The target is the bacterial large ribosomal subunit protein uL23.

Target sequence: MQLHDVLIRPVITEKSTKLMEENKYTFRVPLTANKVQIRQAVEKIFNVKVEKVATIRVLGKTKRMGRTQGKRSDYKKAIVTLKAGESITLFEGV

Starting nanobody, numbered sequentially along the chain: QVQLVESGGGLVQAGGSLRLSCAASGSISRVWLTGWYRQAPGKQRELVATITSGGSTSYADSVKGRFTISRDNAKNTVYLQMNSLKPEDTAVYYCRHFDYGYEDGGSYWGQGTQVTVSS

Predicted starting complex, target first:
Amino acid sequence: MQLHDVLIRPVITEKSTKLMEENKYTFRVPLTANKVQIRQAVEKIFNVKVEKVATIRVLGKTKRMGRTQGKRSDYKKAIVTLKAGESITLFEGV
Amino acid sequence: QVQLVESGGGLVQAGGSLRLSCAASGSISRVWLTGWYRQAPGKQRELVATITSGGSTSYADSVKGRFTISRDNAKNTVYLQMNSLKPEDTAVYYCRHFDYGYEDGGSYWGQGTQVTVSS
Repeated sequence: MQLHDVLIRPVITEKSTKLMEENKYTFRVPLTANKVQIRQAVEKIFNVKVEKVATIRVLGKTKRMGRTQGKRSDYKKAIVTLKAGESITLFEGV
Repeated sequence: QVQLVESGGGLVQAGGSLRLSCAASGSISRVWLTGWYRQAPGKQRELVATITSGGSTSYADSVKGRFTISRDNAKNTVYLQMNSLKPEDTAVYYCRHFDYGYEDGGSYWGQGTQVTVSS
């Protein structure tokens, strides 16, 4: 797994936006990604130092699609806390 | 589907400069990260530089101080300014956009542009 393939995308919600005020950044990551891989990816891609990584596995929800029923795949979120004095400017004005 | 076209590659003598462009066929407003990569013959593709939509940048140690990545949202283009080029910089250079507009995330590559640095 290539380093930058570890971060699928940022998760932007009201909750994750409030976490950015605490220097915490939320990403969707592959289910197979571990905390060491996530730390290394964030540090290299954004040139920052990471204090802590927490991971959360989110269960896929069942969804009906016409006459069939499908389940969305599980995914993993990572909440990454940067060391004091570090920041990431992911988007303009955030 | 957005297409990426790299341009600006070519043959240059050591110590010279090139500016690579990664032009997108559509808006890059949802592109949260762009990477420039390079691949020399017989080697694995390696990350060279990154830029976020917010302007944060990072560089590989081998190019720090010589290469500069930048982003122009109005032109839907990301650039790689390469100064003080060395023969070791010879490679095909690729750009890759990461777009958060897709449900499961997504990224797409350009076709690559050849950079050849002669001694």

All structures and binding outcomes here are computational predictions, and none has been measured.

The first design makes T57V in the binder's CDR2, where threonine only grazes target F46 and N47. Predicted affinity is about unchanged, so the starting design remains the parent, the best so far and the basis for further edits. Valine grazes the same pair, suggesting a peripheral position.

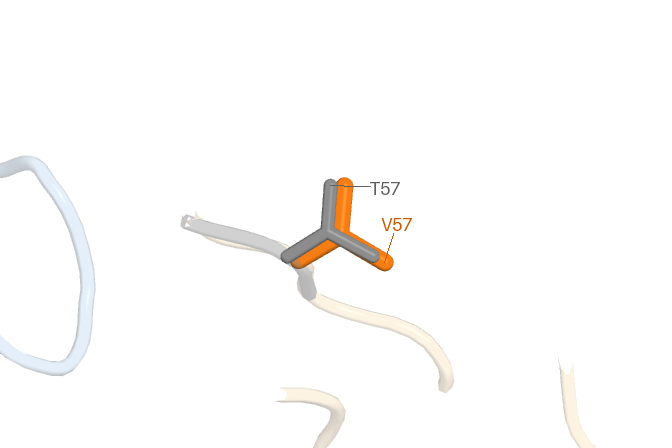
T57V, with the old side chain gray and the new one orange; target residues, blue in close-ups, are too distant to appear here. Dashes in these pictures mark polar contacts in a single prediction; the text goes by what most predictions agree on, which may be fewer bonds.

G54A adds a methyl group to a CDR2 glycine that forms a backbone-to-backbone hydrogen bond with target L90. The design ranks worse. Alanine touches target T89, but the L90 bond disappears, as does the bond from binder S56 to T89. This turn may need glycine's flexibility.

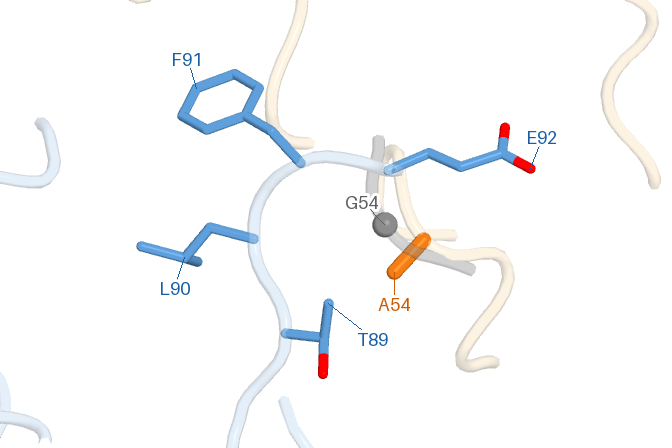
G54A beside target T89, L90, F91 and E92.

S56W replaces the CDR2 serine that hydrogen bonds to the backbone of target T89. It comes out about level in the prediction. Tryptophan lies against target F46, S87, I88 and T89 and bonds to the F46 backbone. Binder S58 loses its bond to target K44, so gains and losses may cancel.

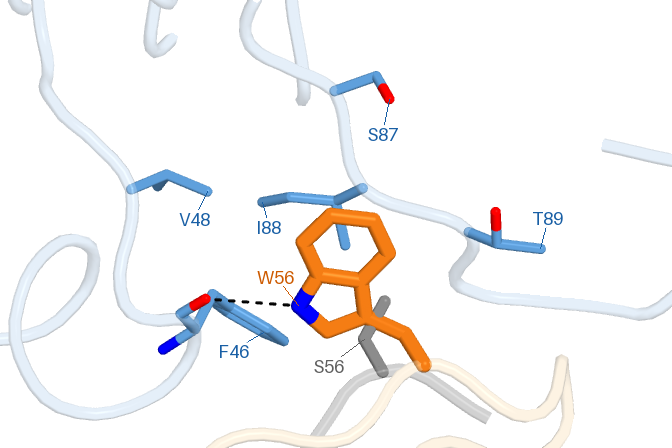
S56W with target F46, S87, I88 and T89.

W32M and D104Y come together. In CDR1, W32 rests against target R9, P10 and F91; in CDR3, D104 forms a salt bridge with target R28. Predicted affinity falls sharply, and the binder cannot be placed reliably. Losing the broad tryptophan ring is a plausible cause, though this design alone cannot separate the edits.

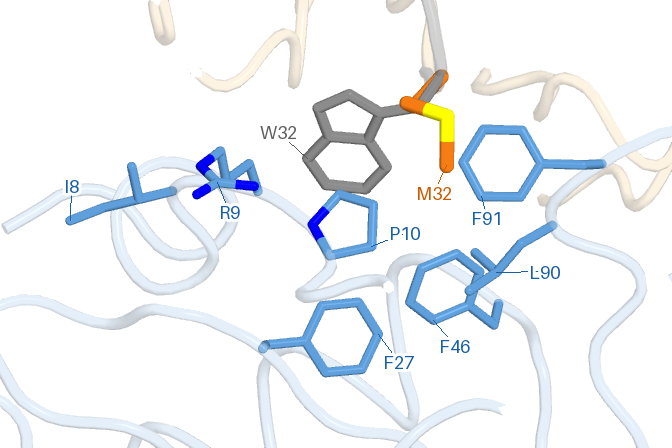
W32M laid onto the parent's pose, near target R9, P10, F27 and F91.

S56R puts a positive charge in place of the serine bonded to target T89. This is a far poorer predicted binder. Arginine bonds to the backbones of target F46, N47 and S87, while binder D104 loses its salt bridge. Those bonds may not repay the cost of holding a charge beside a hydrophobic patch.

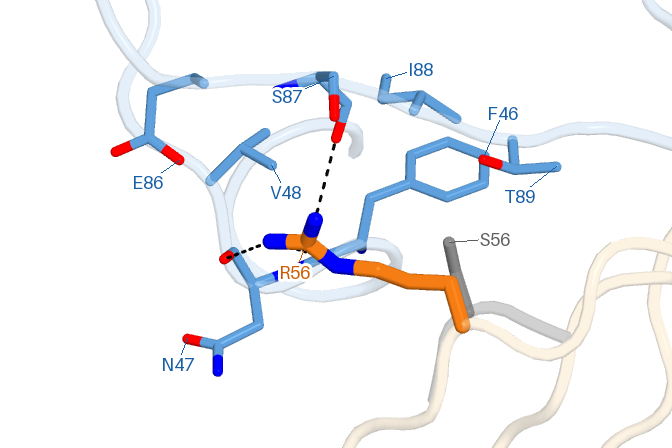
S56R with target F46, N47, S87 and T89.

D104Y now appears alone, replacing the aspartate paired with target R28. The ranking hardly moves. Tyrosine leans against R28, and the backbone of binder E103 gains a bond to target R9. The salt bridge seems replaceable, which points to W32M as the likelier problem in the earlier pair.

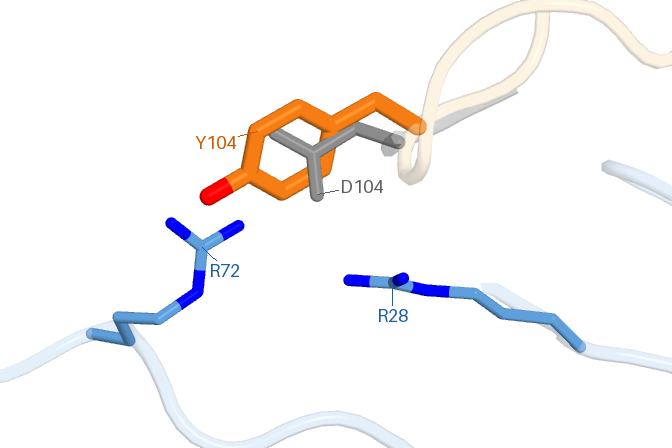
D104Y beside target R28 and R72.

Y100L changes a CDR3 tyrosine that contacts target R9 and F91. Predicted affinity rises, and this design becomes the parent. Leucine nestles against target P10, I12 and F91, a nonpolar cluster that probably suits a compact hydrocarbon better than a longer, hydroxyl-tipped side chain.

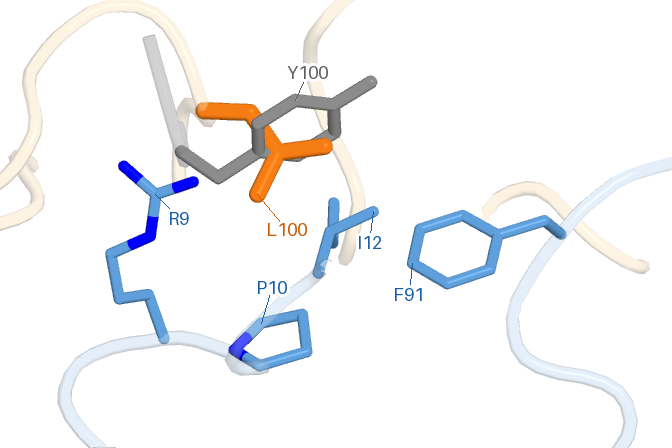
Y100L among target R9, P10, I12 and F91.

On this parent, S56M removes the hydroxyl that bonds to target T89. Predicted binding stays similar, and the edit is not kept. Methionine covers target F46, I88 and T89, but binder E103 loses its salt bridge with target R72, perhaps offsetting the gain.

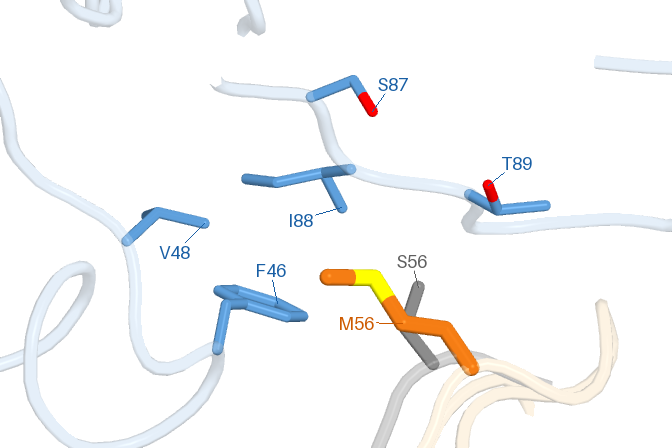
S56M with target F46, I88 and T89.

R96K and E103Y alter two CDR3 residues that form salt bridges with target D5 and R72, respectively. The pair ranks better, and both edits are carried forward. Lysine only brushes target H4 and D5, while tyrosine lies against R72 and retains a backbone bond to target R28. Binder L47 gains contact with target L3 and I45, and binder T50 with I45. Closer seating may explain the result, but neither edit can take sole credit.

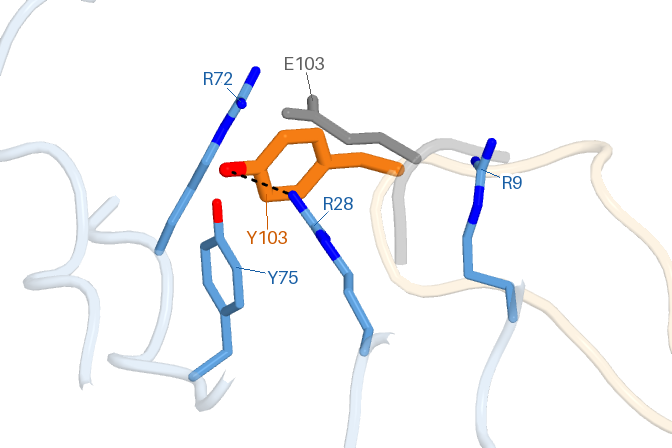
E103Y near target R9, R28, R72 and Y75.

G54Y and S58E both lie in CDR2. G54 bonds to target L90, while S58 bonds to the backbone of target K44 and touches F46 and N47. The design comes out far behind in the prediction, with no dependable binding geometry. Bulk in the turn, a charge near F46, or both could be responsible.

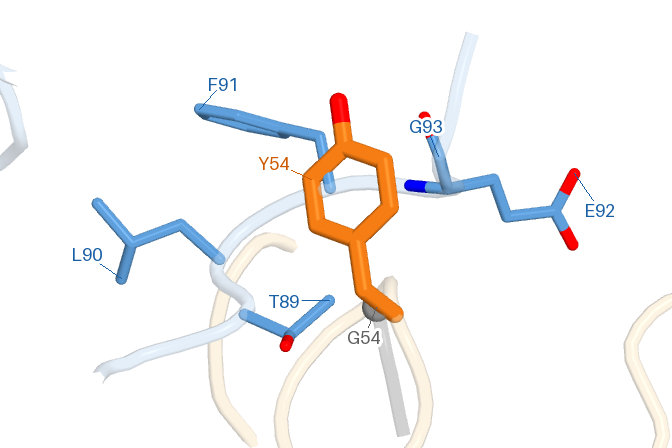
G54Y laid onto the parent's pose, near target T89, L90 and F91.

G105W enlarges a CDR3 glycine that skims target I8 and R9. The edit is predicted to diminish binding. Tryptophan finds no lasting partner, binder L100 loses contact with target R9 and I12, and binder D104 loses its salt bridge. The added bulk probably disturbs the loop.

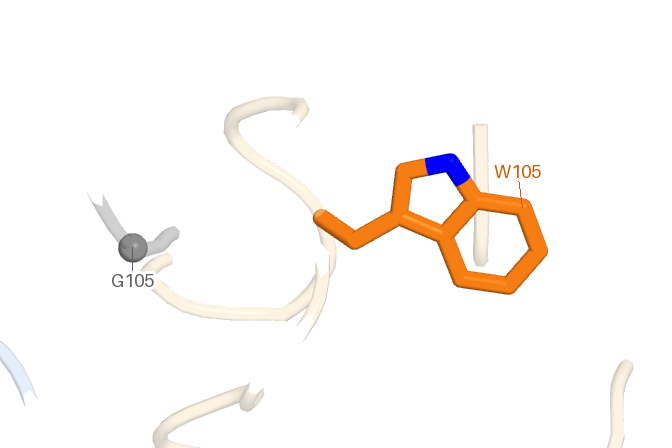
G105W, with the parent laid onto the new pose and no target residue near enough to draw.

W32F shrinks the ring system that, in this parent, spans target R9, P10, F27 and L90. Predicted affinity falls steeply. Phenylalanine touches target R9, P10 and F91 but misses F27 and L90. Aromatic character alone appears insufficient without tryptophan's reach.

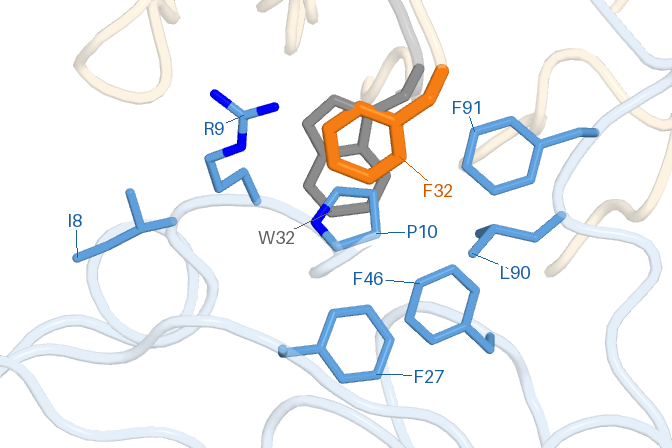
W32F among target R9, P10, F27, L90 and F91.

G54S and D104G change the glycine bonded to target L90 and the aspartate paired with target R28. The design ranks far worse. Serine keeps the L90 bond and adds contacts with target T89 and F91, but G104 holds nothing steadily, and binder S56 and L100 lose contacts. Either edit might unsettle its loop.

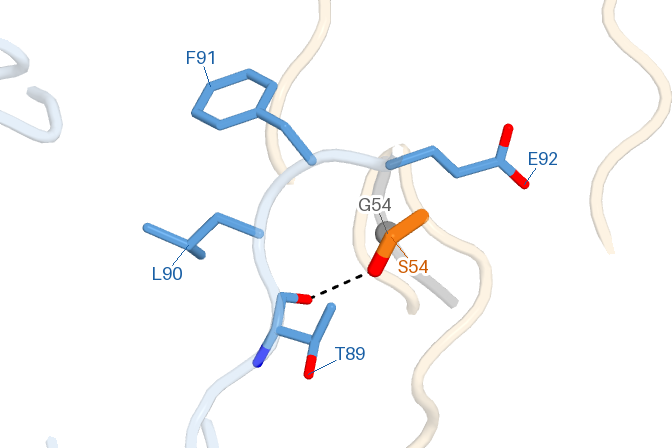
G54S beside target T89, L90 and F91.

S53L replaces a CDR2 serine bonded to the backbone of target L90, while Y103E reverts the tyrosine lying against target R72. Predicted affinity holds about steady, and the parent stays. Leucine touches target F91 and bonds to L90 through its backbone; the glutamate's backbone bonds to target R9. Both edits may be tolerated, or their effects may cancel.

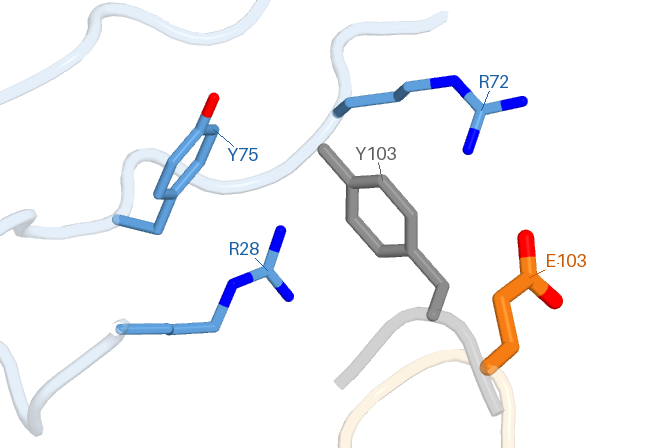
Y103E near target R28, R72 and Y75.

S56M returns, again replacing the serine bonded to target T89, now in a binder carrying K96 and Y103. It is predicted to boost binding and joins the parent. Methionine again covers target F46, I88 and T89, and binder S53 gains a backbone-to-backbone bond with target L90. This time there is no E103 salt bridge to lose, which may explain why the same edit fares differently.

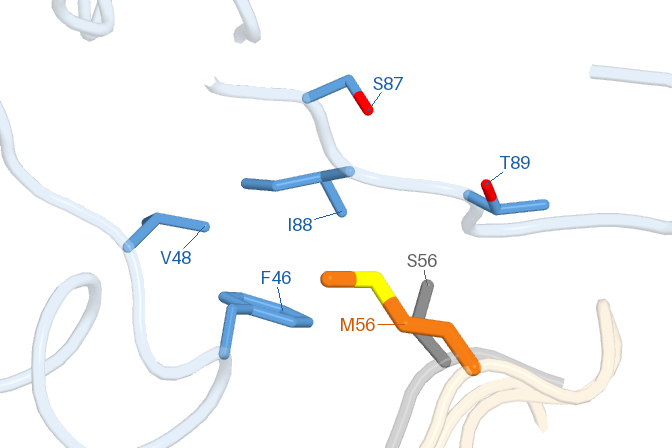
S56M in the K96 and Y103 background, with target F46, I88 and T89.

S58L replaces a serine that touches target F46 and now bonds to the backbone of target N47. The result is a much poorer predicted binder. Leucine contacts both residues but cannot supply that bond, and binder L47 and T50 lose their nonpolar contacts with target I45. The larger side chain may wedge the surfaces apart.

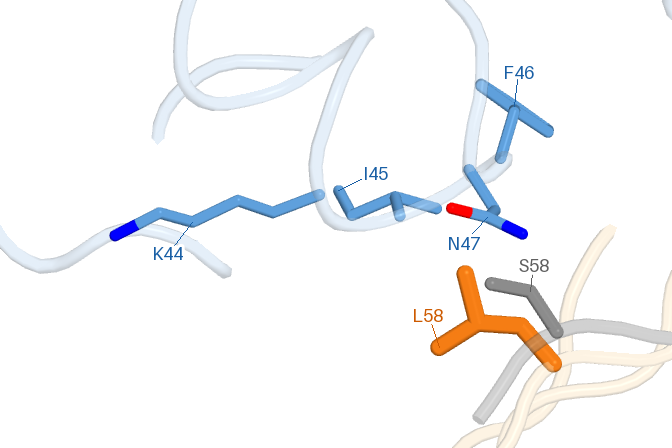
S58L beside target K44, I45, F46 and N47.

Y103D changes a tyrosine that rests on and hydrogen bonds to target R72, with backbone bonds to target R9 and R28. It ranks about the same and is not kept. Aspartate forms salt bridges with R28 and R72, so charge pairing apparently substitutes for ring contact.

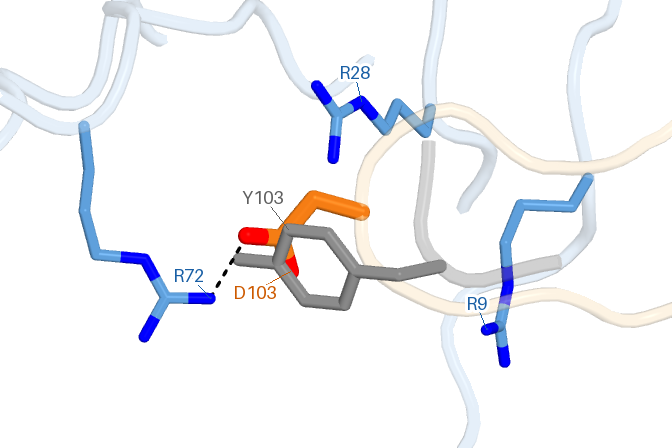
Y103D with target R9, R28 and R72.

L33I, at a CDR1 leucine touching target I45, is combined with Y103D, at the tyrosine beside target R72. Predicted affinity falls greatly, and no trustworthy pose emerges. Because Y103D alone changes little, suspicion rests on L33I or the combination. Isoleucine branches closer to the backbone and may fit poorly, though no contacts are available to confirm this.

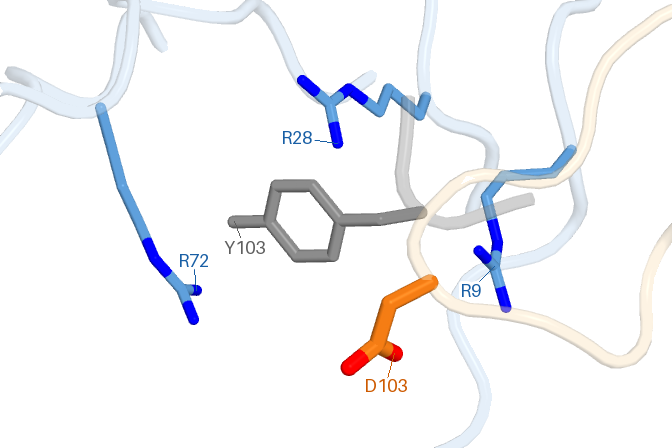
Y103D from the paired design, laid onto the parent's pose near target R9, R28 and R72.

M56N puts a short amide in place of the methionine covering target F46, I88 and T89. The design comes out behind in the prediction. Asparagine touches and bonds to T89 alone, and binder S53 and K96 each lose a hydrogen bond. Uncovering the hydrophobic patch is the likely cost.

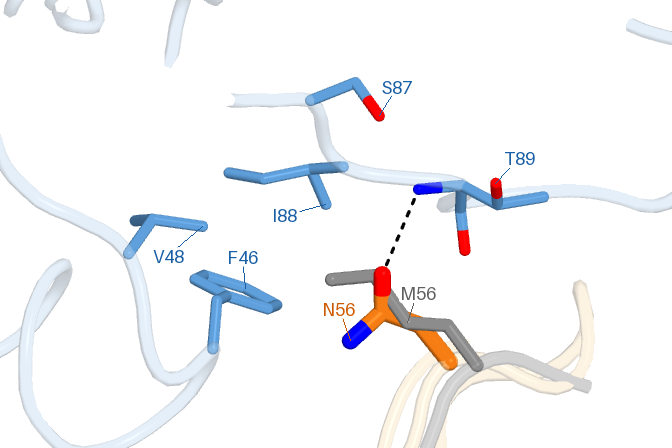
M56N with target F46, I88 and T89.

The best design overall carries S56M, R96K, Y100L and E103Y. It ranks far better than the start, and its interface is predicted with confidence.

Final sequence: QVQLVESGGGLVQAGGSLRLSCAASGSISRVWLTGWYRQAPGKQRELVATITSGGMTSYADSVKGRFTISRDNAKNTVYLQMNSLKPEDTAVYYCKHFDLGYYDGGSYWGQGTQVTVSS

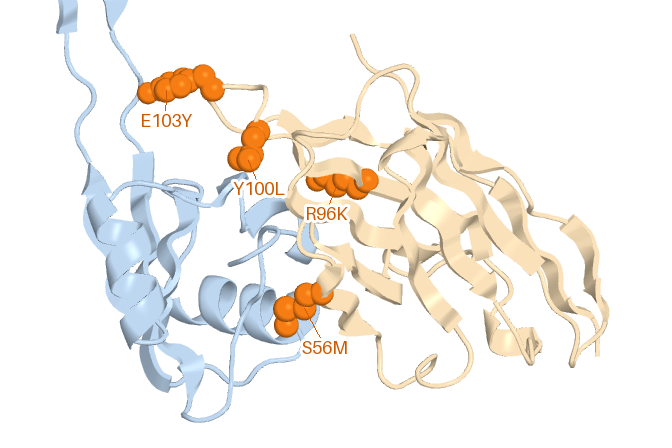
The whole final complex, with the target pale blue, the binder pale orange and the side chains that differ from the start as orange spheres.

Against this target, the predictions favor well-fitted hydrophobic side chains supported by hydrogen bonds to the target's backbone. Binder position 32 calls for tryptophan, spanning target R9, P10, F27, L90 and F91, with a compact leucine at 100 beside it. Methionine at 56 suits the patch around target F46 and I88, although its benefit depends on the rest of the binder. Small CDR2 residues, including T50, T52, G54 and S58, hold the target's backbone, while binder L33 and L47 cover target I45.

The charged regions appear more tolerant. Tyrosine or aspartate serves at binder positions 103 and 104, facing target R72 and R28, and binder K96, favored together with Y103, pairs with target D5 in the final model. The predictions argue against shrinking W32, enlarging G54, adding bulk at 58 or 105, placing arginine or asparagine at 56, and probably swapping L33 for isoleucine.